Scientist: The target is a histidine kinase from Enterobacterales, possibly just one domain: MSSHIPDDLPVLFAPPLWIEQILHNIVHNAVQAQDDNAAGTAWINLAAQTSDNGISITITDGGPGLSELALQQVFMPFFTTRAAGIGLGMALTETLIQRLNGSINVCNIAGLGGASFTLWLPVHPQEE

The starting binder is this nanobody: EVQLVESGGGLVQAGGSLRLSCVASGIDLEYNVNAWYRQPPGNERDWVATILGDRIEYADSVKGRFTVSRDNAKNTLYLQMNSLEPEDTATYYCWDHVFQIWGQGTLVTVSS

This is the structural model for those sequences.
């Protein structure tokens, strides 16, 4: 796993355990997506930066990417492409991000093959 | 304000070369996924190349002729285009995945 986390990021006024849960769920999803990748080298790239009075965090993996169905439904409760999965982690992740007035999206990366999740969290999650 | 600005397009004869630039402001390109796309006249936007750190991939139609590079000090993405063909005529766009933004585009015309 490679990462870039600048020293000059703003302090988020959000519960630390919520941030930890959000990041854990996204990274876990990226790890699980690559368990079956016998033909390629597994990798995850995490990068954070200041954006629009908040922090943008992008997590990109070297897996096969998401199907069209998964792109539309990855945040839906009980959606999973894994037989043993429960399908609640990404739904919780979106819920926590929405409670912080942030956003999350996902897309496949042309050429590189993997999925990329981008979340944005404001410094102040509660404005009016 | 987050912005991408392409430049370097123009008219060139077949077999010629051009280097396109994409200058970013309000974002740091170094650790983002960035891409070049092109839109031929009257057609849809086609993928050309993607870069993330040291990972670079090219569309088959340009592999071996086009090279992507990045100057982190200038926050600028480059597309070096060699051995240009009339089929390379298009408006070229840079893309940033993190902010999901496009530049305004720069027109490349390759004459036979």
């Amino acid at each position: 796993m490679s990462s870039h986390i600048p020293d000059d990021l703003p302090v988020l006024f959000a519960p630390p355990l919520w941030i930890e849960q959000i990041l854990h769920n996204i990274v876990h999803n990226a790890v699980q997506a690559q368990d079956d990748n016998a033909a390629g080298t597994a990798w995850i790239n995490l990068a954070a930066q200041t954006s629009d009075n908040g922090i943008s965090i992008t997590i990109t993996d070297g897996g096969p990417g998401l199907s069209e169905l998964a792109l539309q439904q990855v945040f839906m409760p009980f959606f999973t492409t894994r037989a043993a999965g429960i399908g609640l982690g990404m739904a919780l992740t979106e819920t926590l991000i929405q409670r912080l007035n942030g956003s999350i999206n996902v897309c496949n990366i042309a050429g590189l093959g993997g999925a990329s999740f981008t979340l944005w969290l404001p410094v102040h999650p509660q404005e009016e | 304000e987050v912005q991408l600005v392409e430049s370097g397009g123009g008219l060139v004869q077949a077999g010629g070369s051009l280097r396109l630039s994409c200058v970013a402001s309000g974002i740091d390109l170094e650790y983002n996924v960035n891409a070049w796309y092109r839109q031929p006249p009257g057609n849809e936007r086609d993928w050309v190349a993607t870069i993330l750190g040291d990972r670079i991939e090219y569309a088959d139609s340009v592999k071996g002729r086009f090279t992507v590079s990045r100057d982190n000090a200038k926050n600028t993405l480059y597309l070096q285009m060699n051995s240009l063909e009339p089929e390379d005529t298009a408006t070229y766009y840079c893309w940033d995945h993190v902010f999901q933004i496009w530049g305004q585009g720069t027109l490349v015309t390759v004459s036979s």

Where do they meet?

Colleague: Mainly on the target's strands and adjoining loops. Numbering each chain sequentially, the binder's CDR1 reaches target His4, Gln49 and Ile109, CDR2 covers the patch around Trp43 and Leu112, and CDR3 lies across Thr58, Ser116 and Thr118. All structures and binding effects here are predictions and may be mistaken. Each variant is compared with its parent, the best design so far.

Scientist: What does Y31H/G53N do?

Colleague: It gives a better predicted binder and becomes the parent. In CDR1, His31 rests against target His4 as tyrosine did, but adds a hydrogen bond. In CDR2, Asn53 bonds to target Asn45, where glycine had no lasting contact. Either new polar pairing could account for the gain.

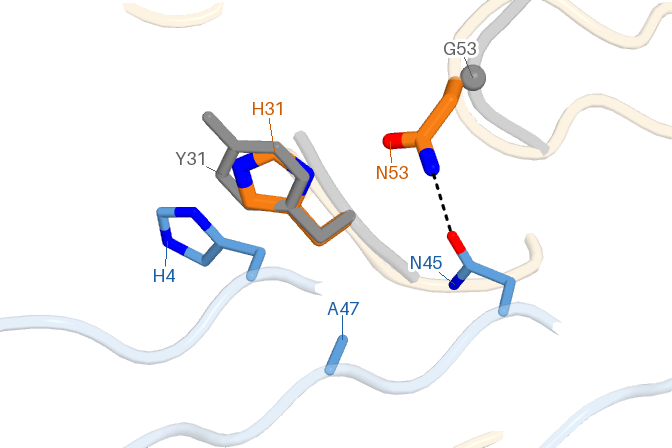
Y31H/G53N near target His4 and Asn45, with old side chains gray, new ones orange and target residues blue. In every panel, a dashed line is a polar contact in that particular model; some don't hold up in repeat predictions, and the text doesn't count them.

Scientist: And H31R/R55F?

Colleague: That is a far poorer predicted binder, with no reliable placement on the target. The parent's His31 bonds to target His4, and its Arg55, in CDR2, leans on target Trp43. A long cation may fit badly at the first spot, or a rigid ring at the second.

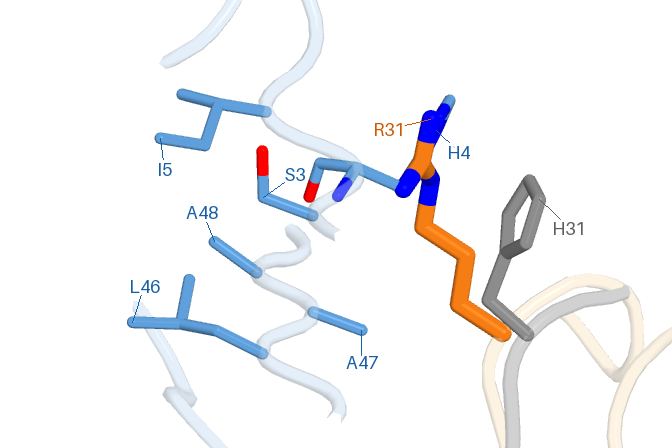
H31R near target His4, overlaid on the parent's pose.

Scientist: How about I27Y/V33T, both in CDR1?

Colleague: Predicted binding is about the same, so the parent stays. Binder residue 27 only grazes target Gln49 either way. Threonine, shaped much like valine, keeps position 33 against target Ile109.

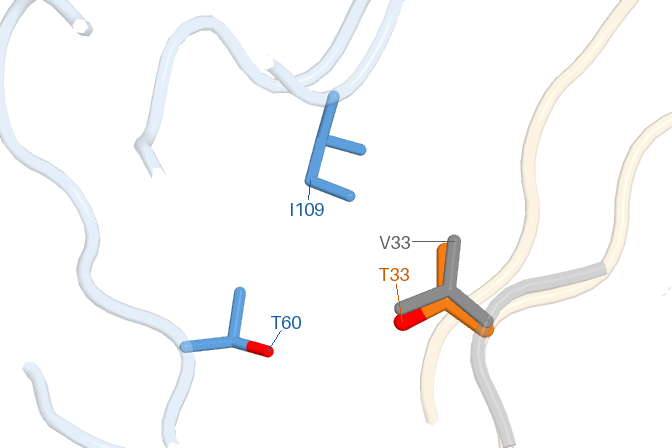
V33T beside target Thr60 and Ile109.

Scientist: What happens with I56L/E57D in CDR2?

Colleague: It is neither a better nor a poorer predicted binder. Leu56 brushes target Leu112, where isoleucine had no steady contact. Asp57 keeps glutamate's contacts with target Gly111 and Leu112 and adds a hydrogen bond to the latter's backbone. Binder Arg55 gains contact with Leu112 while binder Leu52 loses it, so the changes may cancel.

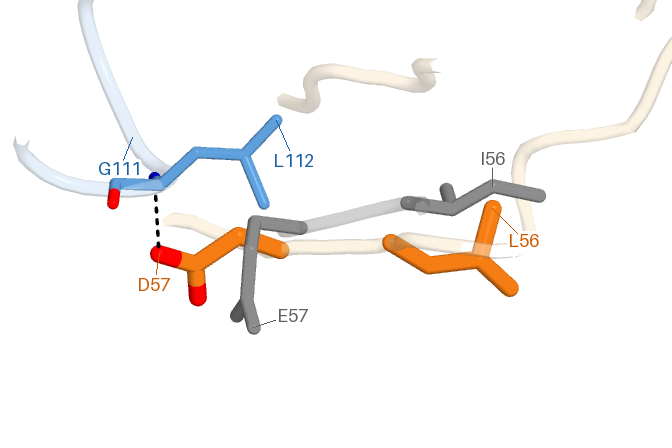
I56L/E57D beside target Gly111 and Leu112.

Scientist: And N32D/H97F?

Colleague: This variant is a poorer predicted binder. In CDR1, Asp32 loses asparagine's hydrogen bond to target Gln49, perhaps because a carboxylate cannot donate one. In CDR3, Phe97 lies against target Ile109, whereas histidine lay against Ser116. Either mutation could be responsible.

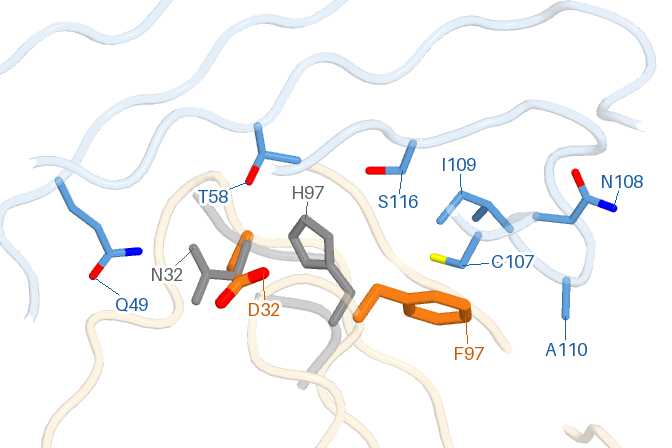
N32D/H97F near target Gln49, Ile109 and Ser116.

Scientist: What about N32F/T50A?

Colleague: A poorer predicted binder results. Phe32 spreads over target Ala47, Ala48, Gln49 and Thr58, but gives up the bond to Gln49. In CDR2, Ala50 still touches target Leu112 but lacks the hydroxyl for threonine's bond to the target Ala110 backbone. Binder Val33 also replaces Leu52 against Leu112. The added nonpolar contact apparently cannot repay these losses.

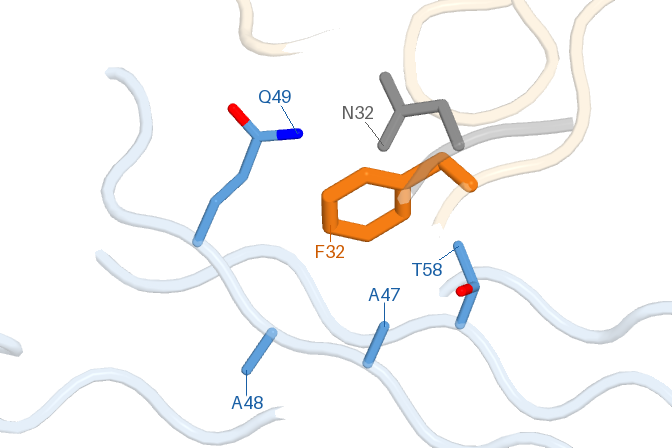
N32F beside target Ala47, Ala48, Gln49 and Thr58.

Scientist: How does L52F/R55T fare?

Colleague: It is a much poorer predicted binder, and its position is uncertain. The parent's Leu52, in CDR2, nestles among target Trp43, Asn45, Thr60 and Leu112. Phenylalanine may crowd that space, and threonine may be too short to replace Arg55 against Trp43.

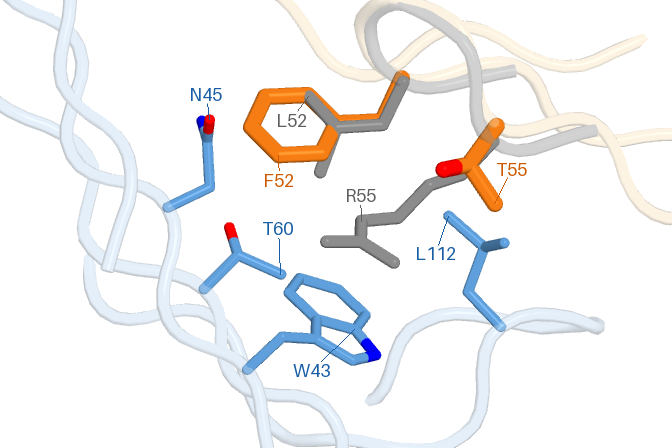
L52F/R55T near target Trp43 and Leu112, overlaid on the parent's pose.

Scientist: And H31L/N32L?

Colleague: The pair makes a far poorer predicted binder, with no dependable binding arrangement. Leucine side chains cannot form the hydrogen bonds that His31 and Asn32 make to target His4 and Gln49, which suggests this stretch of CDR1 needs some polarity.

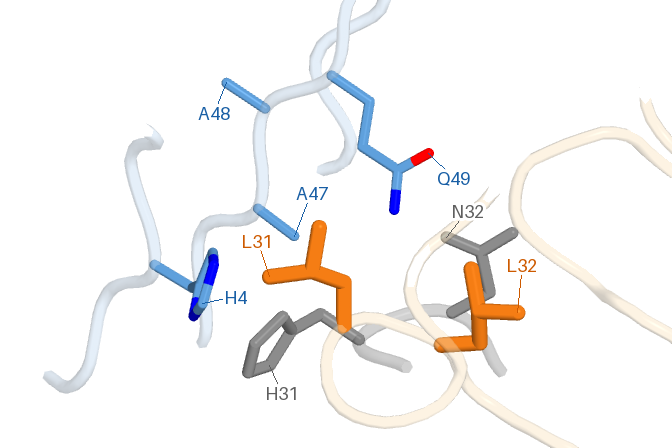
H31L/N32L near target His4 and Gln49.

Scientist: What does T50G do alone?

Colleague: That one mutation yields a far poorer predicted binder. Glycine loses the bond to the target Ala110 backbone and hardly reaches Leu112, which binder Leu52 also leaves. The binder's framework Trp47 picks up a bond to Ala110, without rescuing it. Threonine probably matters for both its hydroxyl and its bulk, though glycine may also loosen the binder locally.

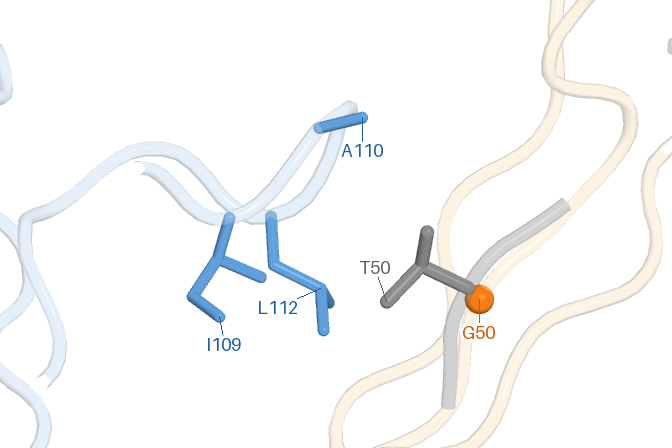
T50G beside target Ala110 and Leu112.

Scientist: What about L52P/R55T?

Colleague: It is a much poorer predicted binder and finds no convincing pose. Both binder side chains that lean on target Trp43 are replaced, and proline may distort CDR2. Since R55T is present here as it was with L52F, I cannot blame position 52 alone.

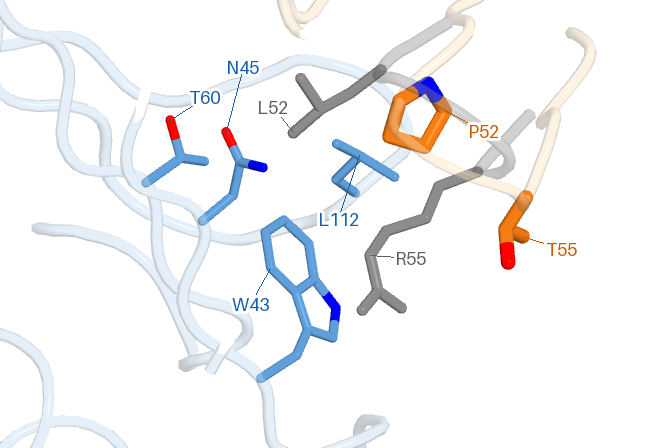
L52P/R55T near target Trp43, Asn45, Thr60 and Leu112.

Scientist: And F99R, in CDR3?

Colleague: As a predicted binder it is level with the parent and isn't kept. Phenylalanine rested on target Ser51, whereas arginine forms a salt bridge with target Asp52. Binder Asn32 loses its bond to target Gln49, possibly offsetting that gain.

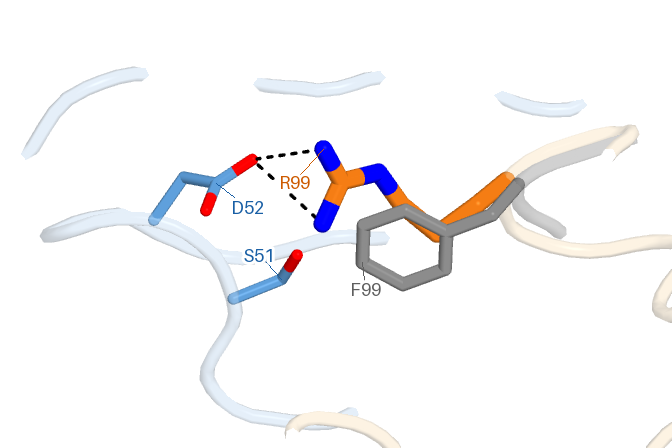
F99R beside target Ser51 and Asp52.

Scientist: How about its neighbors, with V98I/Q100L?

Colleague: The result is a poorer predicted binder. Ile98 settles against target Thr58 and Thr118, which valine only skimmed, but Leu100 cannot keep glutamine's hydrogen bond to target Asn105. Losing that bond may outweigh the closer fit, or the larger isoleucine may itself be unhelpful.

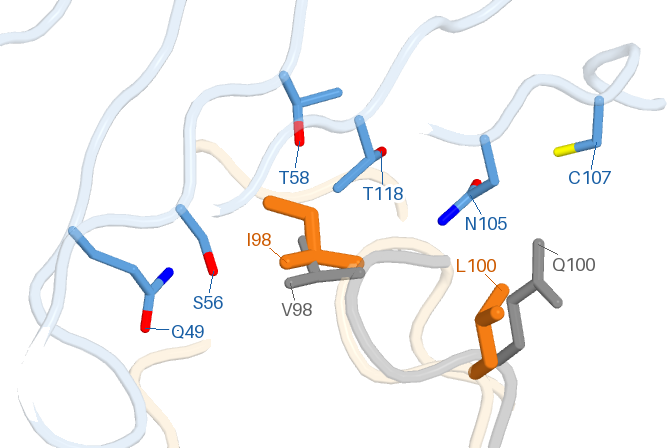
V98I/Q100L near target Thr58, Asn105 and Thr118.

Scientist: And T50I/R55T?

Colleague: That makes a far poorer predicted binder, which cannot be placed with confidence. Isoleucine offers bulk but no hydroxyl for the target Ala110 backbone, and Arg55 is no longer there to meet target Trp43. Either loss might suffice.

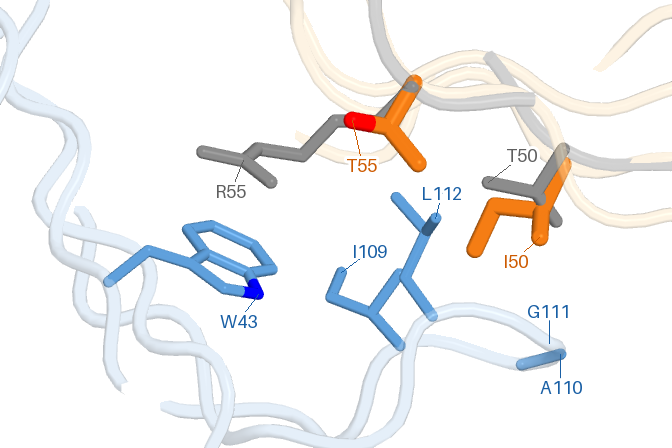
T50I/R55T near target Trp43 and Ala110, overlaid on the parent's pose.

Scientist: What comes of D28T/F99R?

Colleague: This is a better predicted binder and the new parent. In CDR1, Thr28 keeps aspartate's backbone bond to target Gln49. Arg99 pairs with target Asp52 and now hydrogen-bonds to Ser51 too. Elsewhere, binder His31 adds a backbone bond to target Asn45, binder Asn32 switches from Gln49 to Thr58, and binder Trp95 meets Cys107, while binder Glu57 leaves Leu112.

F99R alone made little difference, so D28T seems to contribute, independently or together with it. Its own contact is unchanged and doesn't explain why.

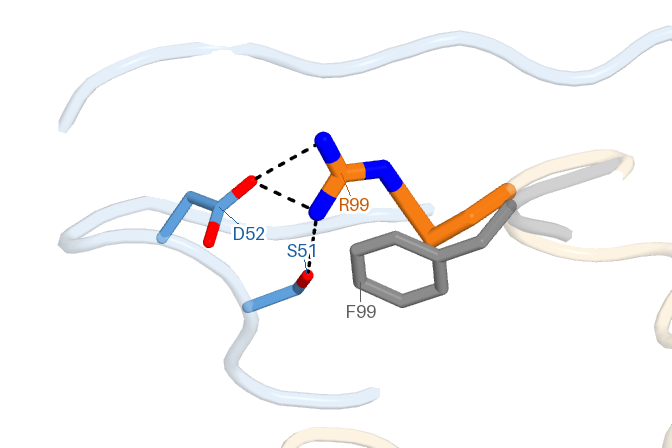
F99R with target Ser51 and Asp52.

Scientist: From there, what does L52A/R99H do?

Colleague: It produces a much poorer predicted binder. Alanine scarcely reaches target Trp43 and Leu112, leaving leucine's space largely unfilled. Histidine, shorter than arginine and mostly neutral, loses the bonds to target Ser51 and Asp52. Other contacts shift too, including the loss of binder Asn32's bond to target Thr58. Both mutations plausibly hurt.

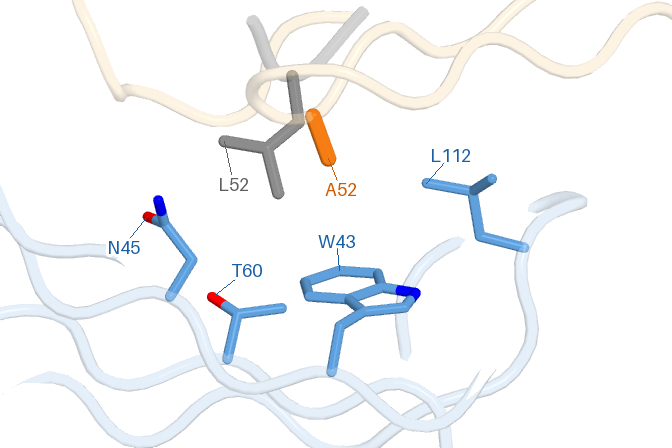
L52A among target Trp43, Asn45, Thr60 and Leu112.

Scientist: And H97N?

Colleague: We get a better predicted binder, which takes over as parent. Histidine touched target Thr58, Ile109 and Ser116 and bonded to Ser116 and Thr118. Asparagine stays against Thr58, bonds to Thr60 and Ser116, and makes a backbone bond to Thr118. Binder Trp95 now covers target Ile109, and binder Val98 meets Gln49. An amide, able to donate and accept hydrogen bonds, seems well matched to this cluster of hydroxyls.

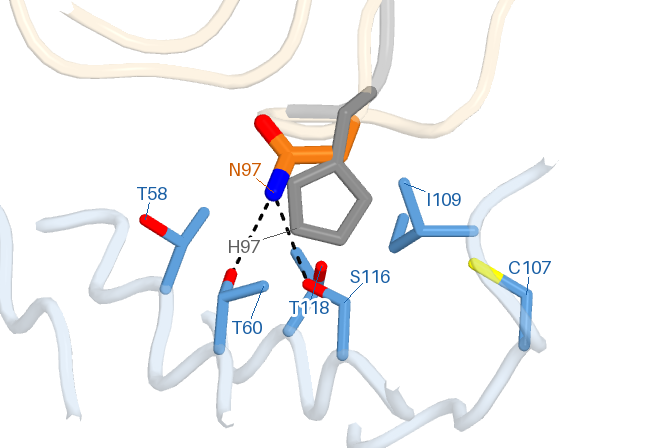
H97N among target Thr58, Thr60, Ser116 and Thr118.

Scientist: What about N32L/R55E?

Colleague: The variant is a poorer predicted binder. Leu32 loses the hydrogen bond to target Thr58 and makes only glancing contacts. Glu55 keeps target Leu112 but loses Trp43, whose ring generally favors a cation over a carboxylate. Binder Val98 also slips off target Gln49. The two mutations' effects can't be separated.

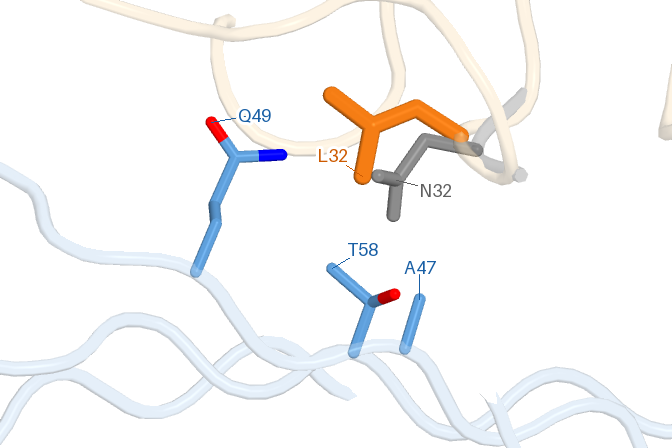
N32L near target Ala47, Gln49 and Thr58.

Scientist: And I27L/N97Q?

Colleague: It is a comparable predicted binder, so the parent stands. Leu27, like isoleucine, stays at the margin near target Gln49. Gln97 keeps the contact with target Thr58 and the bonds to Thr60 and Ser116. The backbone bond to target Thr118 goes, while binder Gln100 gains a bond to Asn105. The longer amide appears to be tolerated.

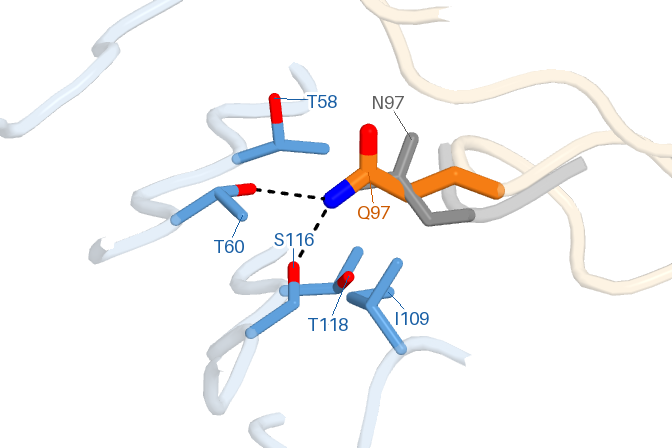
N97Q among target Thr58, Thr60, Ser116 and Thr118.

Scientist: How does N32D/L52V turn out?

Colleague: As a poorer predicted binder. Asp32 gives up target Thr58 and finds no stable partner. The shorter Val52 keeps target Trp43 and Leu112 but misses Asn45. Binder Asn97 also loses target Thr58, Thr60 and Thr118, and new contacts from binder Val33 and Gln100 apparently don't compensate.

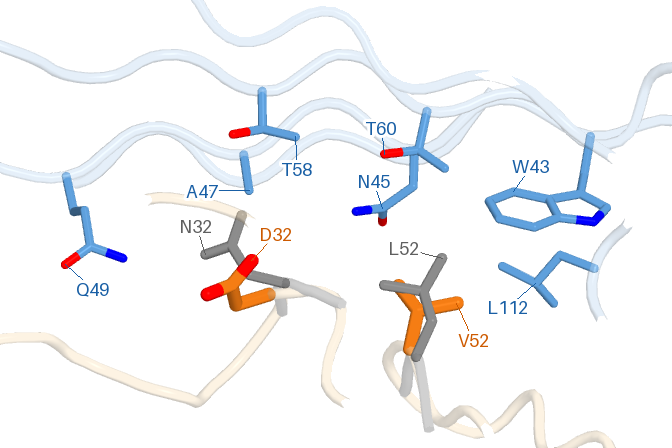
N32D/L52V near target Trp43, Asn45, Thr58 and Leu112.

Scientist: Which design is best overall?

Colleague: The one carrying D28T/Y31H/G53N/H97N/F99R, a far better predicted binder than the start, with a confidently modelled interface: EVQLVESGGGLVQAGGSLRLSCVASGITLEHNVNAWYRQPPGNERDWVATILNDRIEYADSVKGRFTVSRDNAKNTLYLQMNSLEPEDTATYYCWDNVRQIWGQGTLVTVSS

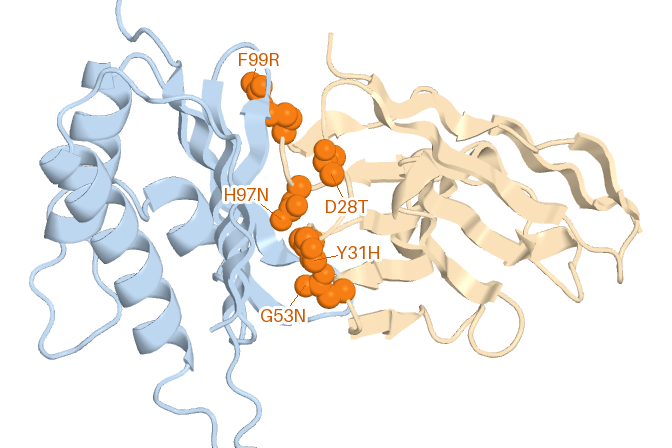
The final complex, with the target pale blue, the binder pale orange and side chains differing from the start as orange spheres.

Scientist: So what does this target want from a binder?

Colleague: The predictions favor polar partners along its strands and a snug fit against its loops. In the binder's CDR3, that means an amide at 97 for target Thr60 and Ser116, and polar Gln100, which in the final model bonds to target Thr118. Arg99 reaches target Asp52, though it brings a gain only alongside Thr28. In CDR1, they favor His31 against target His4 and Asn32 bonding to Thr58, with valine or threonine at 33 on target Ile109.

In CDR2, they favor Thr50 for the target Ala110 backbone, Asn53 for target Asn45, and Leu52 and Arg55 against target Trp43 and Leu112. Binder Trp47 and Trp95 add nonpolar contact along target Cys107 to Gly111. Binder positions 27, 56 and 57 seem to tolerate the substitutions tried.

The clearest thing to avoid is stripping the side chain from binder Thr50. Every variant replacing Asn32, Leu52 or Arg55 is also a poorer predicted binder, though each carries a second mutation, so individual blame is uncertain. More broadly, the predictions discourage trading hydrogen-bonding side chains for hydrophobic ones here, even when that adds contact.